# Shaping a minibinder against an anti-sigma factor antagonist

The surface this binder covers is mostly helical, with methionine, valine and leucine side chains lying among small glycines and a few polar groups. It belongs to an anti-sigma factor antagonist from Chloroflexota, possibly one domain of the full protein. Nothing here was measured: the structures are computed, and every binding outcome is inferred from them.

Target: MITLKHYPVSEKSAVVVMGGQLDADGCRQIELPLWEIIQQYPGSQLVIDLTYVNYLSSFAVGFLVEACGTVMQYGGKMSISNPQPHVYETLYLNGADMVIPIYESYKAALADGQYS

Starting binder, 70 residues: MTRRERLKQFAKEAREEYQEVAAEARRRGDTKLEFIESFLKANRRLERKFERLFADDDDDSFFDRFGFFD

Backbone model:
Amino acid sequence: MITLKHYPVSEKSAVVVMGGQLDADGCRQIELPLWEIIQQYPGSQLVIDLTYVNYLSSFAVGFLVEACGTVMQYGGKMSISNPQPHVYETLYLNGADMVIPIYESYKAALADGQYS
Amino acid sequence: MTRRERLKQFAKEAREEYQEVAAEARRRGDTKLEFIESFLKANRRLERKFERLFADDDDDSFFDRFGFFD
């Protein structure tokens, strides 16, 4: 089961909250909805909040990196917040930290993005 | 070599490969979007390599994140 919600924070920032299992099937289920969300926030900072993600497969790393590229093509920035320890380890082993900044909270992510 | 040791070695080599992709992108002066493309090519190749090396071990895509950590 995968959930996807989004919340504007300012005119140039939003938080996208994912929940459940972010595996290949989960990614496929949210692929189009996520693309639609990205288009709603052009030129914006998007923080992908993983608080409620209890599992993240290595496939999902490629999915998130691809989404990061799409956000950049619309002039924005993407970061990740609140991964559980085992989710963070999957992100790290698959090199996600080299592409997408990862923060302990979405507030930390938003604060850092204000200096760019 | 045990299965746990093989998974741990694969993860180490995978991370090193991503680090080399990043180093090459820096040497070329790639934009971040160009680096993302190179990253995704490596990601897909490593996923295919994992499938080939561990294909006869059902469940092990799930075990991928647990077999490395106690």
């Amino acid at each position: 089961m995968i959930t996807l919600k989004h919340y504007p924070v300012s005119e140039k920032s939003a938080v996208v909250v994912m929940g459940g299992q972010l595996d290949a099937d989960g990614c496929r289920q949210i692929e189009l909805p996520l693309w639609e969300i990205i288009q709603q926030y052009p030129g914006s900072q998007l923080v992908i909040d993983l608080t409620y993600v209890n599992y993240l497969s290595s496939f999902a790393v490629g999915f998130l990196v691809e989404a990061c590229g799409t956000v950049m093509q619309y002039g924005g920035k993407m970061s990740i917040s609140n991964p559980q320890p085992h989710v963070y380890e999957t992100l790290y082993l698959n090199g996600a930290d080299m592409v997408i900044p990862i923060y302990e909270s979405y507030k930390a992510a938003l604060a850092d993005g204000q200096y760019s | 070599m045990t299965r746990r040791e093989r998974l741990k070695q694969f993860a180490k080599e995978a991370r090193e490969e991503y680090q080399e992709v990043a180093a090459e992108a820096r040497r070329r002066g790639d934009t971040k979007l160009e680096f993302i493309e190179s990253f995704l090519k490596a990601n897909r190749r490593l996923e295919r390599k994992f499938e080939r090396l561990f294909a006869d071990d059902d469940d092990d895509s799930f075990f991928d994140r647990f077999g490395f950590f106690d």

The binder's first helix lies along target Tyr92 to Met98, its second spans target Val61 to Gln73 and also reaches Val99, and a tail follows. Every replacement is in the binder. Each trial is compared with the template, the best design so far.

## Trial 1: Gln19→Ile/Asn43→Lys/Arg65→His

Gln19 rests against target Met98, Asn43 grazes target Ser58 and Gly62, and Arg65 brushes target Tyr55. What happens when all three change?

Prediction: Binding is computed to be weaker, and the variant has no reliable placement on the target. The loss cannot be assigned to any one replacement.

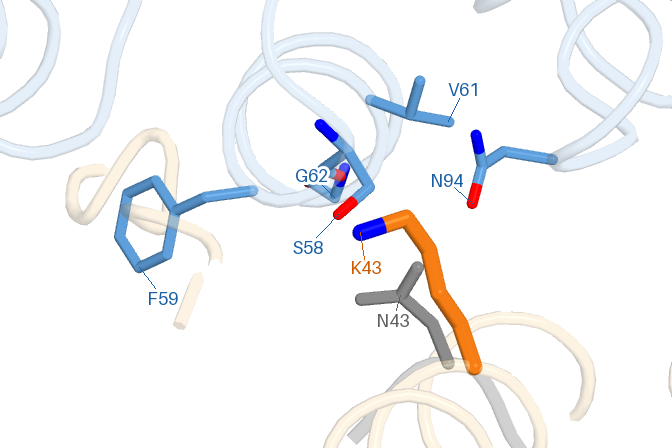
Asn43→Lys laid onto the template's pose near target Ser58 and Gly62, with the old side chain gray, the new one orange and target residues blue. In every panel, a dashed line is a polar contact in that particular model; the discussion ignores those that don't recur across predictions.

## Trial 2: Ala11→Tyr/Phe39→Leu

Ala11 touches target Leu93, while Phe39 sits against target Val61, Val65, Gly95 and Val99. How does the complex respond to gaining one ring and losing another?

Prediction: The pair is predicted to destabilize the complex greatly, leaving no dependable pose. Leucine may underfill the valine-lined patch, or tyrosine may fit poorly at position 11.

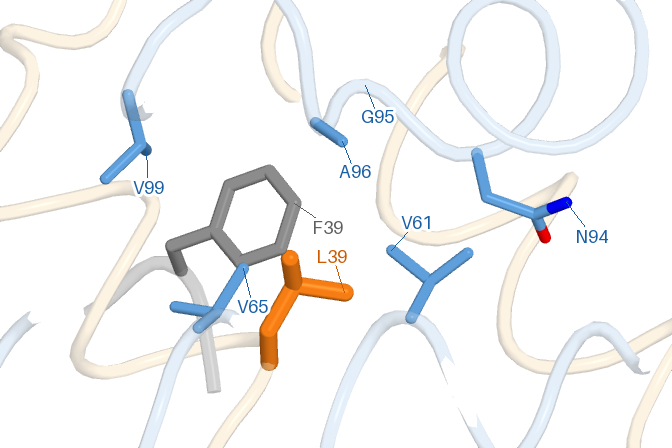
Phe39→Leu among target Val61, Val65, Gly95 and Val99.

## Trial 3: Arg15→Lys/Phe35→Leu/Glu47→Leu

Arg15 hydrogen-bonds to the backbone of target Tyr92, leans on Tyr92 and Met98, and forms a salt bridge with Asp97. Phe35 covers target Met98 and Val99, and Glu47 skims target Phe59. What do lysine and two leucines make of these positions?

Prediction: Predicted binding is weaker, in a different pose. Leu35 keeps phenylalanine's partners and Leu47 has no lasting contact, while Lys15 only grazes target Ser58 and Asn94. Lysine retains the charge but perhaps cannot bridge backbone and carboxylate as arginine's broad guanidinium group does.

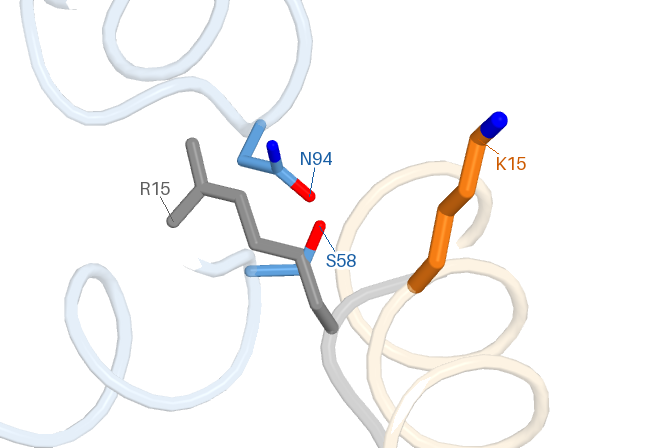
Arg15→Lys near target Ser58 and Asn94, with the old binder laid onto the new pose.

## Trial 4: Arg15→Trp/Lys32→Tyr

Arg15 pairs with target Asp97. Lys32 lies along target Met72 and Val99 and hydrogen-bonds to the Val99 backbone. How do aromatic rings fare in their place?

Prediction: Modelled binding is far weaker, with no convincing arrangement of the chains. Both positive charges are gone, and the rings probably cannot reproduce the polar contacts, though neither replacement is tested alone.

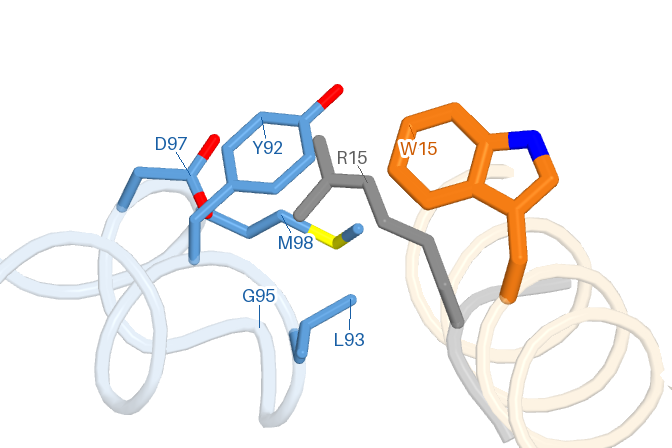
Arg15→Trp laid onto the template's pose beside target Tyr92, Asp97 and Met98.

## Trial 5: Gln19→Ser/Phe35→Tyr

Gln19 and Phe35 both touch target Met98, and Phe35 also meets target Val99. What follows from shortening one and adding a hydroxyl to the other?

Prediction: These replacements are predicted to destabilize the complex severely, and its pose becomes uncertain. Serine may uncover the methionine, or the tyrosine hydroxyl may be buried without a partner.

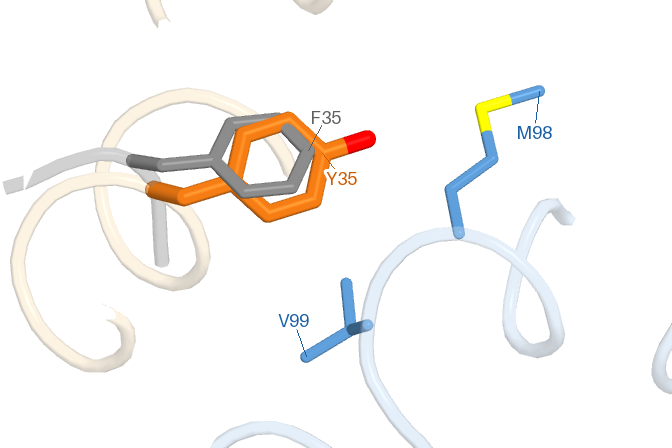
Phe35→Tyr laid onto the template's pose next to target Met98 and Val99.

## Trial 6: Ala11→Val/Lys32→Gly

Ala11 meets target Leu93, and Lys32 reaches target Met72 and Val99. What if the first grows a branch and the second loses its side chain?

Prediction: Much weaker binding is expected, and no trustworthy pose emerges. Glycine cannot supply lysine's packing or side-chain hydrogen bond. Both new residues also favor helices less than the old ones, so either could contribute.

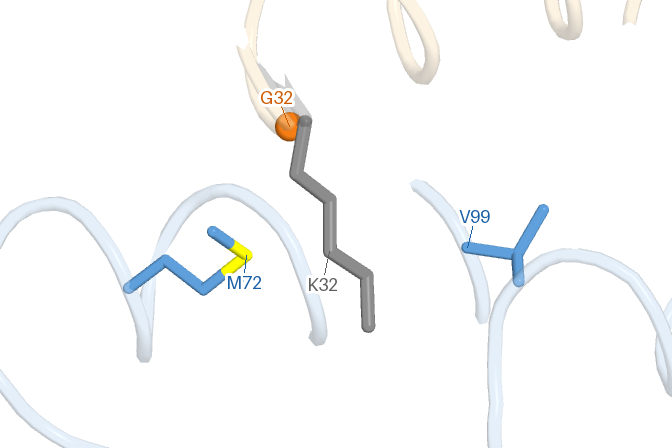
Lys32→Gly laid onto the template's pose by target Met72 and Val99.

## Trial 7: Leu33→Thr

Leu33, on the second helix, nestles against target Gly69, Met72 and Gln73. How does a smaller, polar residue serve here?

Prediction: Threonine is predicted to destabilize the complex sharply, with no reliable pose remaining. This single change isolates position 33. A glycine leaves room on a helix surface, and leucine probably fills the space over target Gly69 in a way the shorter threonine cannot.

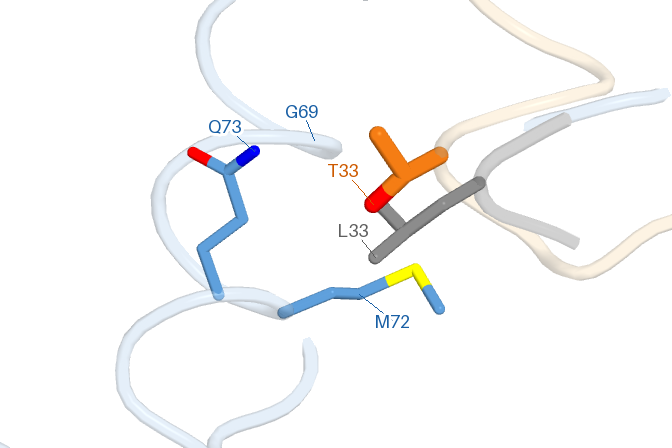
Leu33→Thr laid onto the template's pose facing target Gly69, Met72 and Gln73.

## Trial 8: Phe68→Val/Asp70→Asn

In the tail, Phe68 lies on target Leu93, while Asp70 has no regular partner. What comes of removing a ring and a negative charge?

Prediction: Predicted binding is stronger, and both replacements enter the template. The pose shifts, and neither new residue holds a steady contact with the target. The contacts do not explain the gain, but they suggest that the ring at position 68 is dispensable.

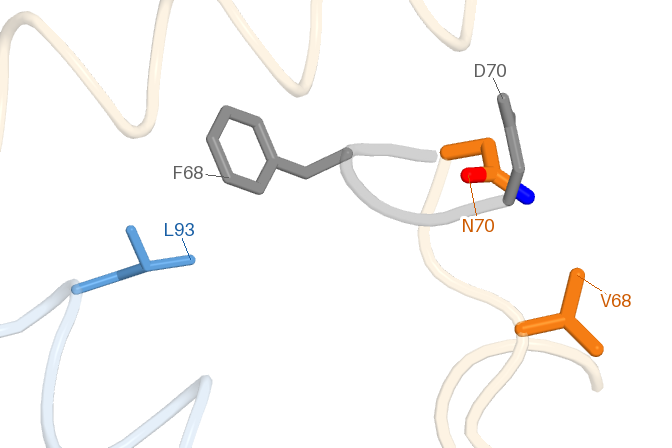
Phe68→Val and Asp70→Asn, shown with target Leu93.

## Trial 9: Tyr18→Gln/Arg65→Asn/Gly67→Ser

Tyr18 spreads over target Asn94, Gly95 and Met98. Arg65 and Gly67 have no persistent contacts in this template. Where do three small or flexible polar residues lead?

Prediction: The set is predicted to destabilize the complex, and the binder sits differently. Gln18 touches target Ser58 and hydrogen-bonds to its backbone and to target Asn94. These bonds may be poor compensation for a flat ring over Gly95 and Met98, although the tail changes could also matter.

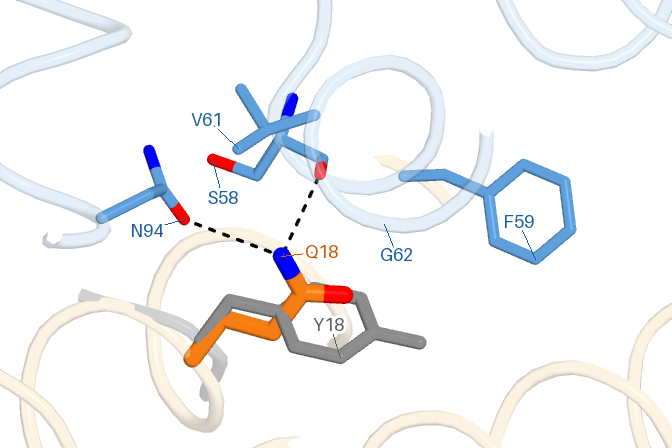
Tyr18→Gln near target Ser58 and Asn94, with the old binder laid onto the new pose.

## Trial 10: Leu33→Ala

Leu33 again faces target Gly69, Met72 and Gln73. What about alanine, which is small, nonpolar and comfortable in a helix?

Prediction: Computed binding is far weaker, without a credible pose. Threonine's polarity and branching are therefore unlikely to be the whole explanation for its result. Both replacements lack leucine's reach and hydrophobic bulk.

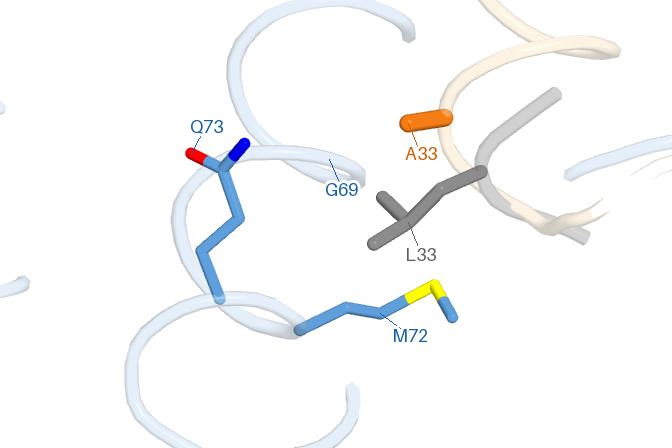
Leu33→Ala laid onto the template's pose opposite target Gly69, Met72 and Gln73.

## Trial 11: Ala22→Tyr/Asn43→Tyr/Gly67→Ser

Ala22 just reaches target Met98, Asn43 skims target Ser58 and Gly62, and Gly67 has no steady partner. What do two tyrosines and a serine bring?

Prediction: Modelled binding is about the same, so the template stays. Tyr22 settles on target Met98. Tyr43 covers target Ser58 and Gly62 and hydrogen-bonds to the backbone of Ser58 and Phe59, while Ser67 remains unengaged. Binder Asp64 gains target Ser57, but binder Phe39 loses target Val61, so gains and losses may cancel.

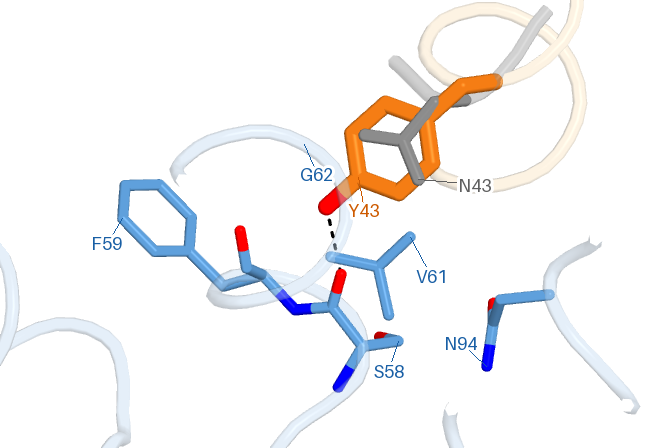
Asn43→Tyr beside target Ser58, Phe59 and Gly62.

## Trial 12: Ala11→Phe/Ala22→Tyr/Arg65→Asn

Ala11 touches target Leu93, Ala22 grazes target Met98, and Arg65 holds no lasting contact. How do two rings on the first helix and an uncharged tail residue fare?

Prediction: Together they are predicted to stabilize the complex, and all three join the template. Phe11 lies against target Leu93 and Tyr22 against target Met98, while Asn65 has no steady partner. Covering more hydrophobic surface is a plausible reason, but no replacement can be credited alone. Position 11 evidently has room for a ring in this design.

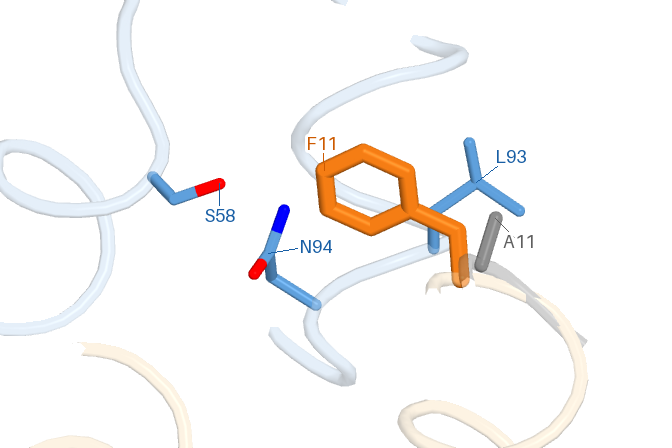
Ala11→Phe near target Ser58, Leu93 and Asn94.

## Trial 13: Phe66→Tyr

Phe66, in the tail, makes only glancing contact with target Thr90. What difference does a hydroxyl make?

Prediction: Binding is expected to be stronger, and Tyr66 is carried forward. Its ring now brushes target Glu89. A more polar ring may suit this edge of the site, but so light a contact does not explain the gain.

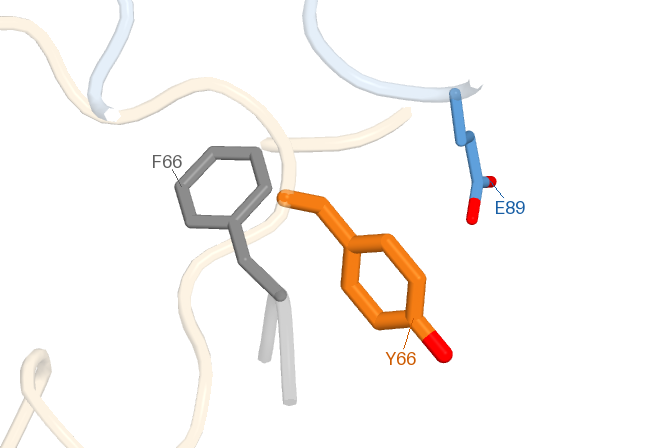
Phe66→Tyr near target Glu89, with the old binder laid onto the new pose.

## Trial 14: Asn43→Tyr/Asp64→Glu

Asn43 still grazes target Ser58 and Gly62, and Asp64 has no regular partner. What happens when both are lengthened?

Prediction: Predicted binding is essentially unchanged, and neither replacement is kept. Tyr43 repeats its earlier packing and backbone hydrogen bonds, and Glu64 meets target Tyr55. Binder Arg44 forms a salt bridge with target Glu66, and binder Asn70 makes a backbone hydrogen bond with target Ala24. Binder Leu40 loses target Gly62, which may offset these additions.

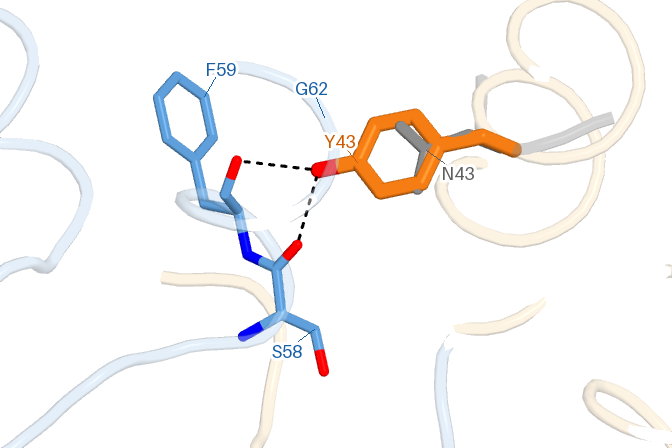
Asn43→Tyr with target Ser58, Phe59 and Gly62.

## Trial 15: Asn65→Asp

In the current template, Asn65 rests on target Tyr55. What does a negative charge of nearly the same shape do?

Prediction: The computed stability of the complex holds about level, and Asn65 stays. Asp65 has no steady contact, which suggests that touching Tyr55 from here contributes little.

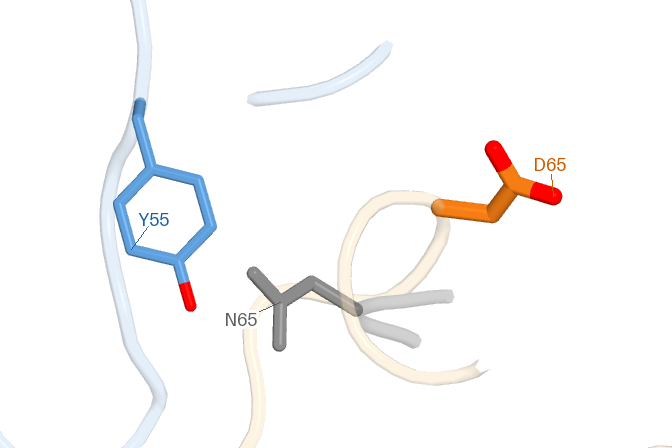
Asn65→Asp near target Tyr55.

## Trial 16: Ala23→Glu/Asn43→Tyr/Asp64→Glu

Neither Ala23 nor Asp64 consistently touches the target, and Asn43 lies lightly by target Ser58 and Gly62. How does the earlier pair behave with another glutamate?

Prediction: Expected binding hardly moves, and the template stands. Neither glutamate finds a lasting partner, while Tyr43 makes its familiar contacts. Binder Arg44 again pairs with target Glu66, and binder Gly67 forms a backbone hydrogen bond with target Ser58. These polar bonds may only repay the cost of displacing water.

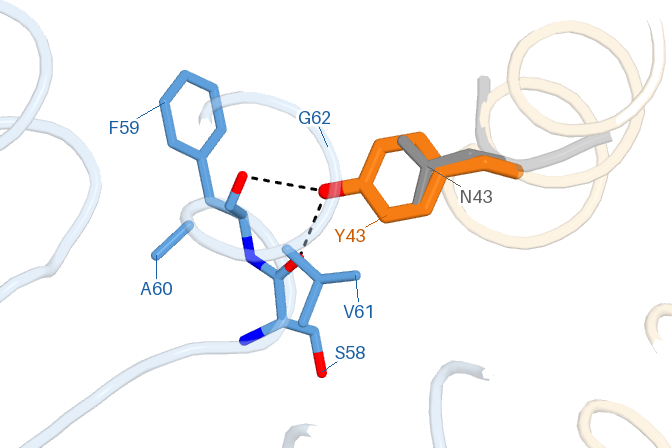
Asn43→Tyr alongside target Ser58 through Gly62.

## Trial 17: Phe39→Trp

Phe39 occupies the patch formed by target Val61, Val65, Gly95 and Val99. How does a larger ring system fare?

Prediction: Modelled binding is comparable, so phenylalanine remains. Trp39 keeps those partners, adds target Gly62 and hydrogen-bonds to the Gly95 backbone, and the salt bridge from binder Arg44 to target Glu66 appears. However, binder Ile36 loses target Val65 and binder Leu40 loses target Gly62. Tryptophan seems to gain contact at its neighbors' expense.

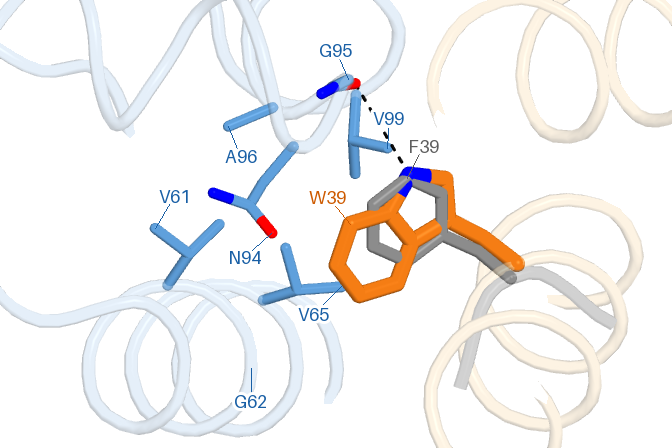
Phe39→Trp among target Val61, Gly62, Val65, Gly95 and Val99.

## Trial 18: Asp58→Glu/Gly67→Ser

Asp58 has no steady contact, and Gly67 just brushes target Thr90. What do two modest enlargements in the tail do?

Prediction: They are predicted to destabilize the complex and are not kept. Neither new residue engages the target, although binder Phe69 now meets target Leu93. Serine might restrict the tail's backbone, but it also appeared in a neutral trial, and the contacts leave the loss unexplained.

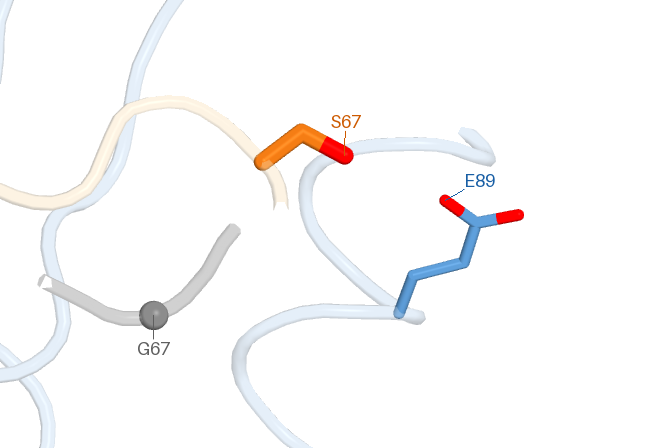
Gly67→Ser near target Glu89, with the old binder laid onto the new pose.

## The resulting design and what the target wants

The best design is the template from trial 13, carrying Ala11→Phe/Ala22→Tyr/Arg65→Asn/Phe66→Tyr/Phe68→Val/Asp70→Asn. Its predicted binding is far stronger than that of the starting design, and its interface is modelled with confidence.

Final binder: MTRRERLKQFFKEAREEYQEVYAEARRRGDTKLEFIESFLKANRRLERKFERLFADDDDDSFFDNYGVFN

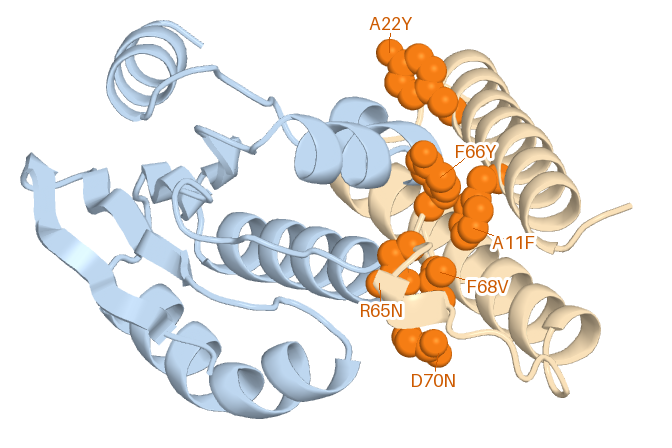
The final complex, with the target pale blue, the binder pale orange and side chains that differ from the start shown as orange spheres.

The predictions favor a hydrophobic face on the binder's second helix. The clearest need is leucine's bulk at position 33, over target Gly69 and Met72. Position 39 suits a large aromatic against the target's valines, with phenylalanine and tryptophan about equal, and Ile36 and Leu40 complete that face. Around target Met98, the favored design gathers binder Tyr18, Gln19, Tyr22 and Phe35.

They also favor keeping two long, positive side chains: binder Arg15 for target Asp97 and the Tyr92 backbone, and binder Lys32 for the target Val99 backbone. That evidence comes from combined replacements, as does the support for binder Phe11, which is not among the final model's main contacts.

The binder's tail offers room for adjustment, with tyrosine preferred to phenylalanine at position 66 for reasons that remain unclear. The predictions argue against shrinking the central hydrophobic side chains or giving up the polar anchors. They also caution against valuing extra contacts for their own sake, since designs with binder Tyr43 or Trp39 add them without a computed gain in binding.